# Reading a nanobody's interface with a cupin protein

The target is an Alcaligenaceae protein annotated as containing an (S)-ureidoglycine aminohydrolase cupin domain, and the sequence shown may be only one domain of it. The site spans several β-strands and neighboring loops and short helices, mixing charged and hydrophobic side chains.

Target: MKSRFILIKRAKGESSLFESLAAKNIVAGNPEQKLWPLYEDAPTGQRAGVWESEAGSWQVEISGYTEFCVLTEGSVAVVDENQTEHLLEAGDSLVMQDGFRGVWKVADRVKKYYFIVNQTSSNHDA

Starting nanobody: DVQLVESGGGLVQPGGSLRLSCAASGDTFRIYSMGWYRQAPGKQRELVATIYSLGSTYYADSVKGRFTISRDNAKNTVYLQMNSLRPEDTAVYYCNAGASAHPSGGEQYWGQGTLVTVSS

Modelled complex:
């Protein structure tokens, strides 16, 4: 029987599968990033894990998925499409929906847990 | 950066089999979701199969039960085993690597493609 319960434990989930990532579309700095994928279900496009970044800023474009995340360490300023800046600190969470475009600005460092689900083929109710 | 080189395409009769390989170079292979797409003449590129970094797989309905995607992280290689091939499977097959999370906005890398022709 396949388990329908997946445990993602804080801190200890950082130890085994980690990769350095180069940030794309850098606006400032040279932020080194790390990613720990911890859960996947490809048929539904669900995935979860831990991500962190050093100081820097880069453009973000969300295409084909929705993301919920919670910051566990550090902070980030997120500039939305209206050029409004939103400061998020450890303990804050956010949702980025399909189509979001903005800028992430990290003054020192940031770490988050994320959950992502792929958008189904758009049915475009509008 | 990740560079992808496909191989294993060719001419095969209906009902036959081929195994495609995609060799990746770069030190980030393990965290990418890897996939195979195909594009027939005059058609849009379409997703065939995906394998995520932890081994979870997805298949398009048109190939489910006939194709199997797998990955070998020690060799930085992803495979597509194609069985029971049909003329409709004729296309250029492309290997793709995409980031599995949003840290930089979903960067993708593409190979040059390998041609599969299914014809009597």
């Amino acid at each position: 029987m396949k388990s329908r319960f997946i445990l993602i434990k804080r801190a200890k989930g950082e130890s085994s599968l980690f990769e350095s990532l180069a940030a794309k579309n850098i606006v400032a700095g040279n932020p080194e990033q790390k990613l720990w994928p911890l859960y996947e279900d490809a048929p539904t496009g669900q995935r979860a894990g831990v991500w962190e970044s050093e100081a820097g800023s880069w453009q973000v474009e969300i295409s084909g998925y929705t993301e919920f995340c919670v910051l566990t360490e550090g902070s980030v300023a997120v500039v939305d499409e209206n050029q409004t800046e939103h400061l998020l600190e450890a303990g804050d969470s956010l949702v980025m929906q399909d189509g979001f475009r903005g800028v992430w600005k990290v003054a020192d460092r940031v770490k988050k847990y994320y959950f992502i689900v792929n958008q189904t083929s758009s049915n475009h109710d509008a | 950066d990740v560079q992808l080189v496909e191989s294993g395409g060719g001419l095969v009769q209906p009902g036959g089999s081929l195994r495609l390989s995609c060799a990746a170079s770069g030190d980030t292979f393990r965290i990418y979701s890897m996939g195979w797409y195909r594009q027939a003449p005059g058609k849009q590129r379409e997703l065939v199969a995906t394998i995520y970094s932890l081994g979870s797989t997805y298949y398009a309905d048109s190939v489910k039960g006939r194709f199997t995607i797998s990955r070998d992280n020690a060799k930085n290689t992803v495979y597509l085993q194609m069985n029971s091939l049909r003329p409709e499977d004729t296309a250029v097959y492309y290997c793709n690597a995409g980031a599995s999370a949003h840290p930089s906005g979903g960067e993708q890398y593409w190979g040059q493609g390998t041609l599969v022709t299914v014809s009597s």

All structures and outcomes here come from structure prediction, not measurement, and real binding may differ. Numbering runs sequentially along each chain, without an antibody scheme. Mutations are always in the binder, and each variant is built on and compared with the working design, the best so far.

Initially, the binder's CDR1 loop lies by target E19 and L21, CDR2 covers target P37 to P43, and CDR3 reaches target W51, E67, K112 and Y114.

## CDR1 and its neighboring loops

True or false: F29S/A101V/P103H is predicted to favor binding.

Prediction: True. In CDR1, S29 gains a backbone hydrogen bond with target F18, where F29 had no stable contact. In CDR3, A101 touched only target Y114; the larger V101 adds target L35 and R47, with backbone bonds to E19 and R47. Position 103 trades target W51 for V60 and a bond to Y65. The pose shifts, and binder R30 loses its salt bridge to target E19. Credit cannot be divided, and all three mutations enter the working design.

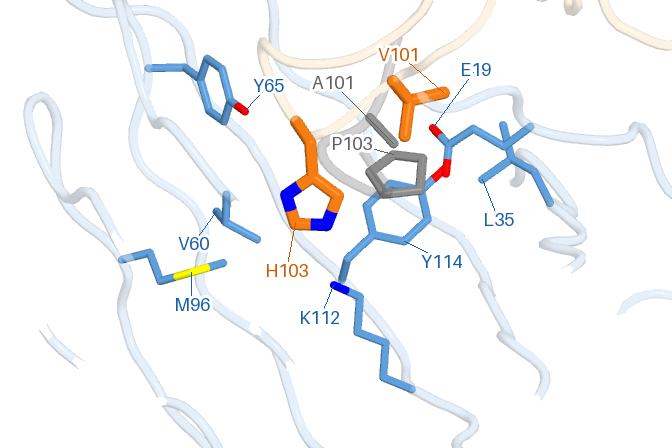
A101V/P103H near target E19, L35, Y65 and Y114, with old side chains gray, new ones orange and target residues blue. In every panel, a dashed line is a polar contact in that particular model; the discussion ignores those that don't recur across predictions.

After Y32Q/G106S, how well is the nanobody expected to bind?

Prediction: Probably far less well. In CDR1, Y32 lies against target L35 and P37 and hydrogen-bonds to E40; Q32 contacts only target L17. Glutamine keeps polarity but lacks the ring that seems to suit this mixed patch. In CDR3, S106 loses glycine's faint contacts and may contribute too.

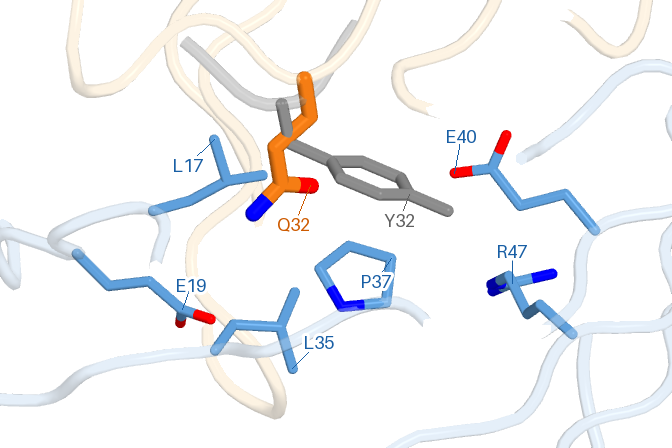
Y32Q with target L17, L35, P37 and E40.

Is I31F/Y32D/S104K expected to be affinity-enhancing or affinity-reducing?

Prediction: Strongly reducing. Position 31 only grazes target L17 either way. D32 gives up tyrosine's contacts, and its charge plausibly suits target E40 poorly. At the CDR3 tip, S104 bonds to the backbone of target E61, whereas K104 merely brushes that area.

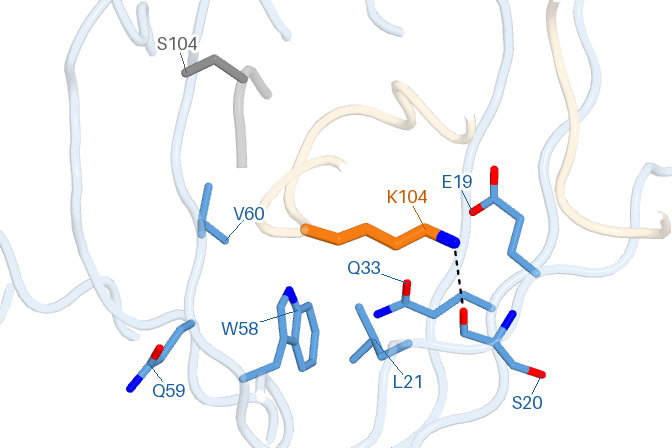
S104K near target Q33, W58, Q59 and V60, with the old binder laid onto the new pose.

True or false: R30L/Y32W is predicted to favor binding.

Prediction: False; it would strongly disfavor binding. Leucine cannot reproduce R30's hydrogen bond to target S20 or salt bridge to target E32, and tryptophan lacks Y32's hydroxyl. The model finds no reliable placement, so these explanations remain inferences.

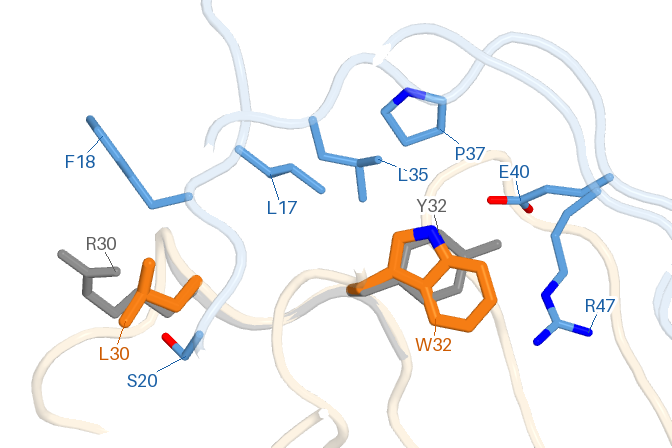
R30L/Y32W laid onto the earlier pose, near target F18, S20, L35 and E40.

How well is R30G/Y52N/L54F expected to bind?

Prediction: Probably far less well. It removes R30's side chain, replaces the CDR2 ring resting on target E40 and A42, and enlarges L54, which fits along target P37 to E40. The pose becomes uncertain, and no single cause emerges.

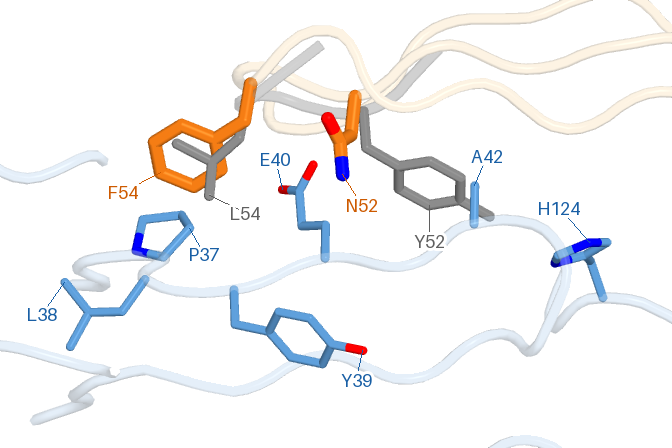
Y52N/L54F laid onto the earlier pose, beside target P37, L38, Y39, E40 and A42.

## Around target F18 to S20

Is A99S expected to enhance or reduce affinity?

Prediction: Enhancing. In CDR3, A99 touches target S20 and pairs with it backbone to backbone. S99 stays in contact and bonds to that backbone through its side chain, while binder S29 gains packing against target F18. A small hydroxyl-bearing residue apparently suits this polar spot. A99S joins the working design.

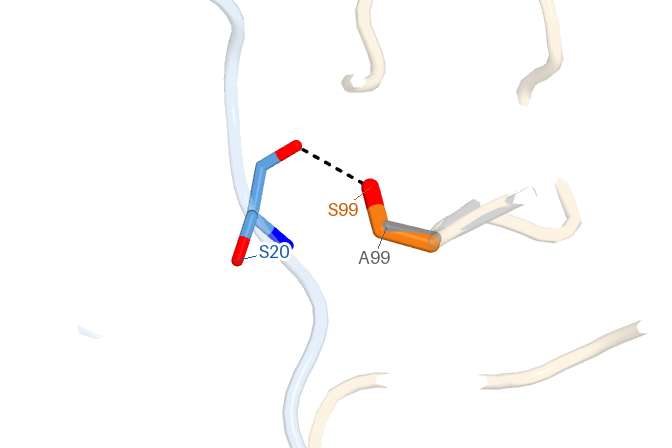
A99S beside target S20.

True or false: S53M/V101Q/E107W is predicted to favor binding.

Prediction: False; it would disfavor binding. In CDR2, M53 reaches target S15 to L17 but loses the backbone bond to E40. Polar Q101 abandons valine's hydrophobic contacts with target L35, Y114 and I116, a plausible cost. Later in CDR3, W107 keeps contact with target S20 but loses A22 and A23.

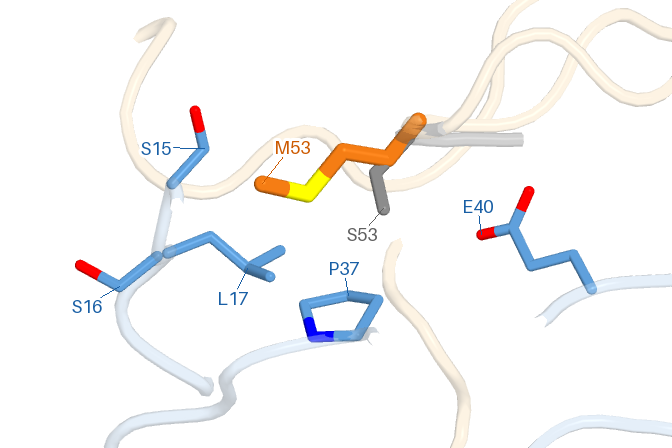
S53M with target S15, S16, L17, P37 and E40.

After S29I/Y52L/T57S, how well should the nanobody bind?

Prediction: Probably far less well. I29 loses serine's hold on target F18. In CDR2, L52 still contacts target A42, and position 57 remains peripheral. The pose shifts, pulling binder Y32 off its patch and bringing binder D27 near the like-charged target E19, either of which could hurt.

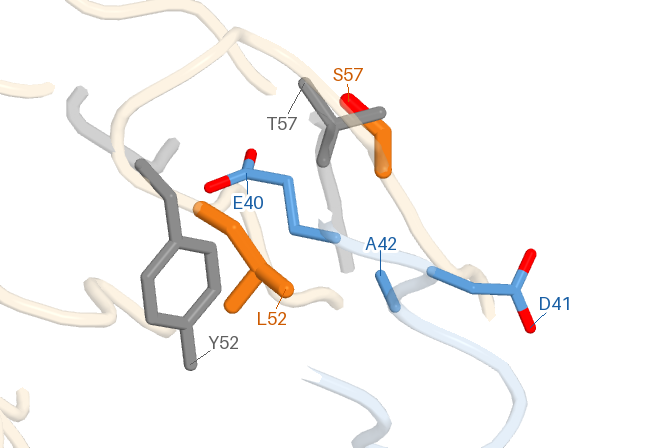
Y52L/T57S near target E40, D41 and A42.

Is R30L/S99Y expected to be affinity-enhancing or affinity-reducing?

Prediction: Strongly reducing. L30 touches target L21 in place of arginine's contacts with F18 and E19. Y99 loses target S20, perhaps because its ring cannot fit where serine sits. The pose moves, and binder S29 also leaves target F18.

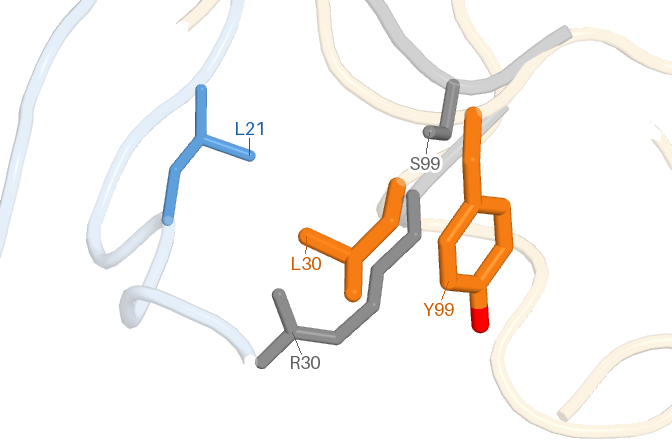
R30L/S99Y near target L21, with the old binder laid onto the new pose.

True or false: S104G is predicted to favor binding.

Prediction: False; it would disfavor binding. A backbone bond to target E61 replaces serine's side-chain bond, while binder S99 loses target S20 and V101 loses target I116. Glycine's flexibility may let the whole loop settle differently.

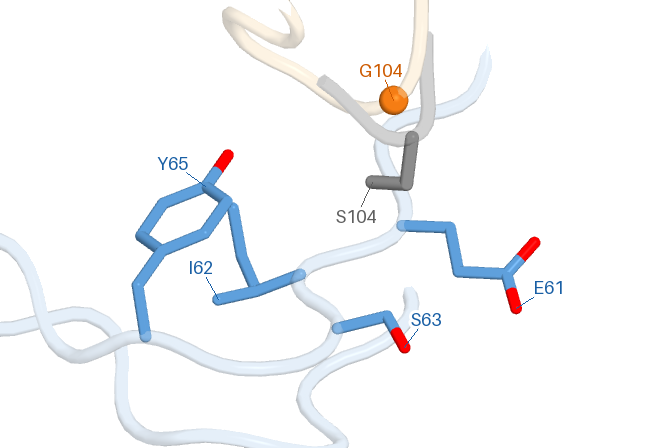
S104G near target E61, I62, S63 and Y65.

After S100M, how well is the nanobody expected to bind?

Prediction: Probably far less well. In CDR3, S100 hydrogen-bonds to target E19. Methionine touches target E19 and L35 but cannot donate that bond, and binder V101 loses L35 as S99 loses target S20. This single mutation suggests that a small donor serves better here than added hydrophobic bulk.

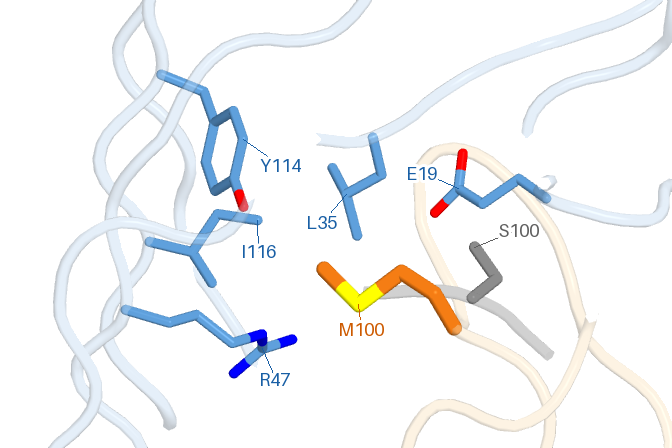
S100M with target E19, L35, R47, Y114 and I116.

## The CDR2 turn

Is G55P/S56K expected to enhance or reduce affinity?

Prediction: Strongly reducing. G55 hardly meets target E40, while S56 rests against it and bonds to the backbone of target A42. Proline may distort the turn and lysine may crowd it, but there is no dependable pose to confirm either.

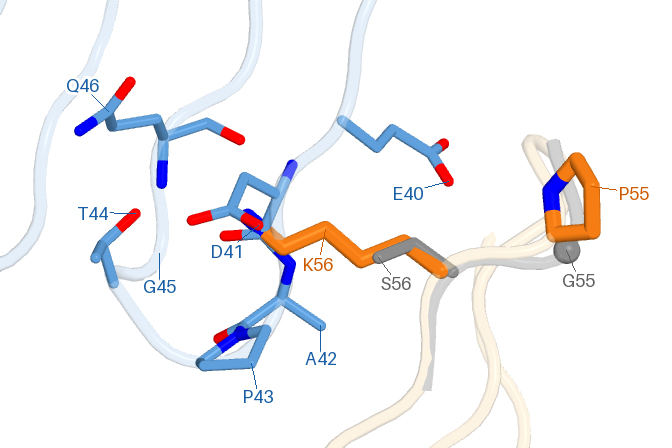
G55P/S56K laid onto the earlier pose, near target E40, D41, A42 and P43.

True or false: G55N/S56N is predicted to favor binding.

Prediction: False; it would strongly disfavor binding. N55 stays marginal, and N56 exchanges the bond to target A42 for bonds to E40. These contacts do not explain so large a decline; the turn may need glycine's backbone freedom.

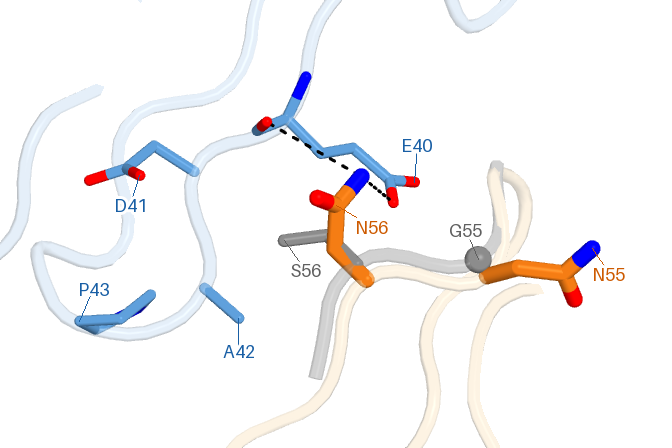
G55N/S56N beside target E40, D41, A42 and P43.

## CDR3 and the edges of the site

How well is R30I/S99L/H102T expected to bind?

Prediction: Probably far less well. I30 and L99 keep some packing but lose hydrogen bonds to the target backbone at E19 and S20. In CDR3, H102 bonds to target E19, E67 and K112 and touches W51; T102 manages only a backbone bond to E19, in a shifted pose. Histidine can both donate and accept, which plausibly suits this mixed-charge cluster.

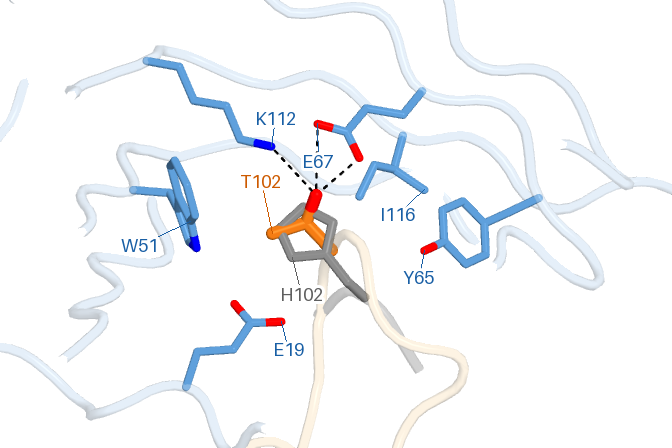
H102T with target E19, W51, E67 and K112.

Is S29R/G98L expected to be affinity-enhancing or affinity-reducing?

Prediction: Enhancing. R29 preserves serine's contacts with target F18. At the base of CDR3, where glycine made no lasting contact, L98 reaches the target's terminal A126, and binder H103 gains packing against target R47. The added surface may help, though neither mutation is tested alone. Both enter the working design.

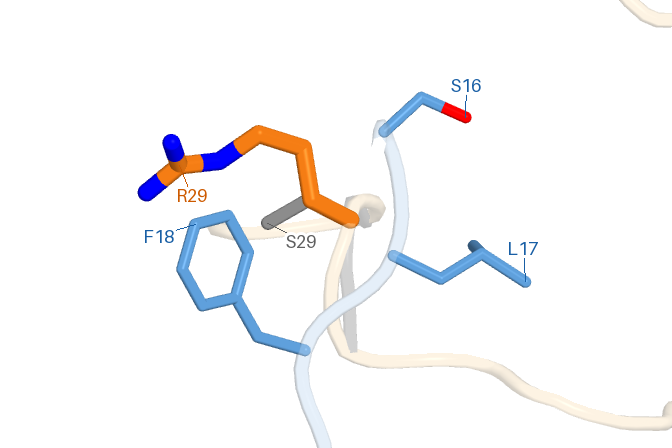
S29R beside target S16, L17 and F18.

True or false: R29K/L54I/G106L is predicted to favor binding.

Prediction: False; it would strongly disfavor binding, and no trustworthy pose results. K29 keeps the charge beside target F18, but I54 reshapes the side chain along target P37 to E40, and L106 adds bulk near target S20 to A22. Even conservative mutations may disturb a close fit, though the cause is unresolved.

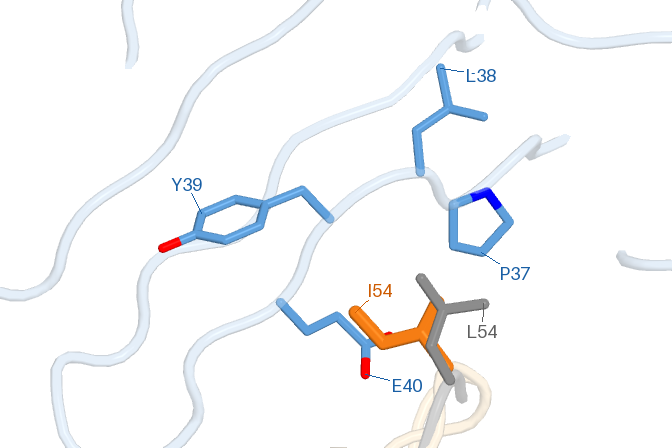
L54I laid onto the earlier pose, along target P37, L38, Y39 and E40.

After Y58R/E107R, how well should the nanobody bind?

Prediction: Probably about as well as before. In CDR2, R58 keeps tyrosine's contact with target A42 and adds P43 and bonds to the backbone of D125 and A126. R107 loses target A22 but retains the backbone pairing with S20, which may explain why charge reversal is tolerated. The working design stays unchanged.

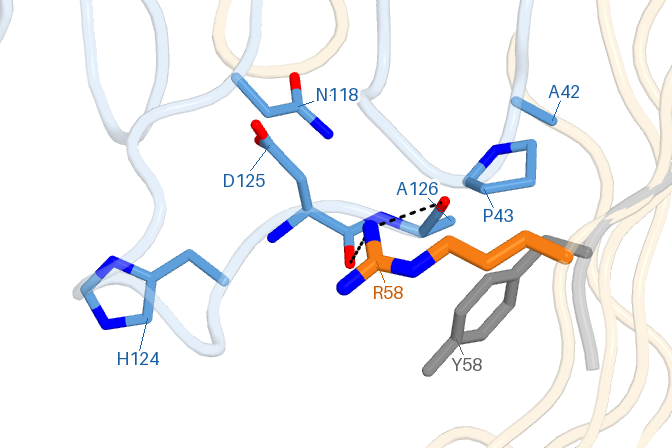
Y58R with target A42, P43, D125 and A126.

Is R29S/V101I/H103D expected to enhance or reduce affinity?

Prediction: Reducing. S29 keeps its backbone bond to target F18 but loses the packing. I101 retains the hydrophobic contacts but drops the bond to target R47. H103 bonds to target R47 and A126, whereas D103 only skims R47 and Y65, so opposite charge does not guarantee a salt bridge.

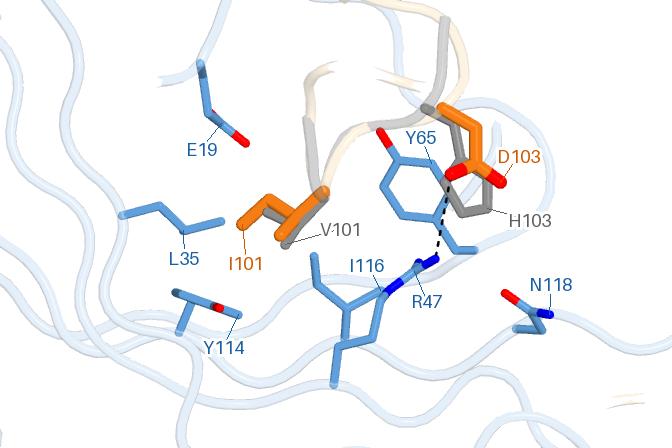
V101I/H103D near target L35, R47, Y65, Y114 and I116.

## What the target wants

The best design overall carries F29R/G98L/A99S/A101V/P103H. It is predicted to bind far better than the starting nanobody, with a confidently modelled interface.

Final nanobody: DVQLVESGGGLVQPGGSLRLSCAASGDTRRIYSMGWYRQAPGKQRELVATIYSLGSTYYADSVKGRFTISRDNAKNTVYLQMNSLRPEDTAVYYCNALSSVHHSGGEQYWGQGTLVTVSS

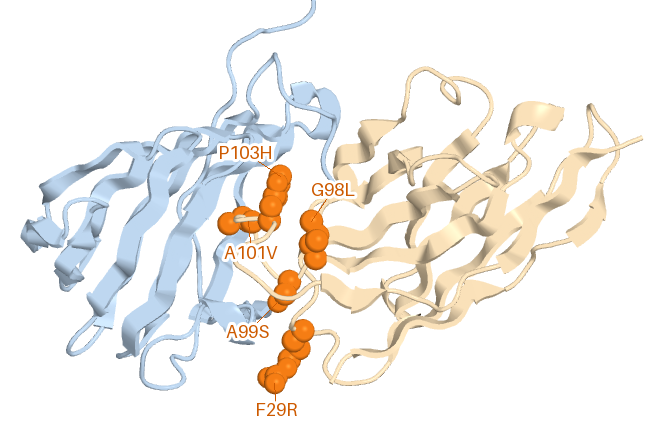
The final complex, with the target pale blue, the binder pale orange and side chains that differ from the start as orange spheres.

The predictions favor a CDR3 with small hydrogen-bonding side chains at 99 and 100, facing target S20 and E19, and serine over glycine at 104. Single mutations support these choices directly.

Other preferences are inferred from combined mutations. In CDR3, they are a compact hydrophobe at 101 against target L35, Y114 and I116, histidines at 102 and 103 for target E67, K112 and R47, and leucine at 98. In CDR1, they are R29 and R30 along target F18 to S20, and Y32 linking target L35 and P37 to E40. In CDR2, L54, G55 and S56 appear best kept around target E40, while 58 in that loop and 107 in CDR3 tolerate arginine together.

The predictions argue against bulk at 99 or 100, replacing R30 or Y32, and remodelling the CDR2 turn. New contacts seem to offer little when they cost the hydrogen bonds along target F18 to S20.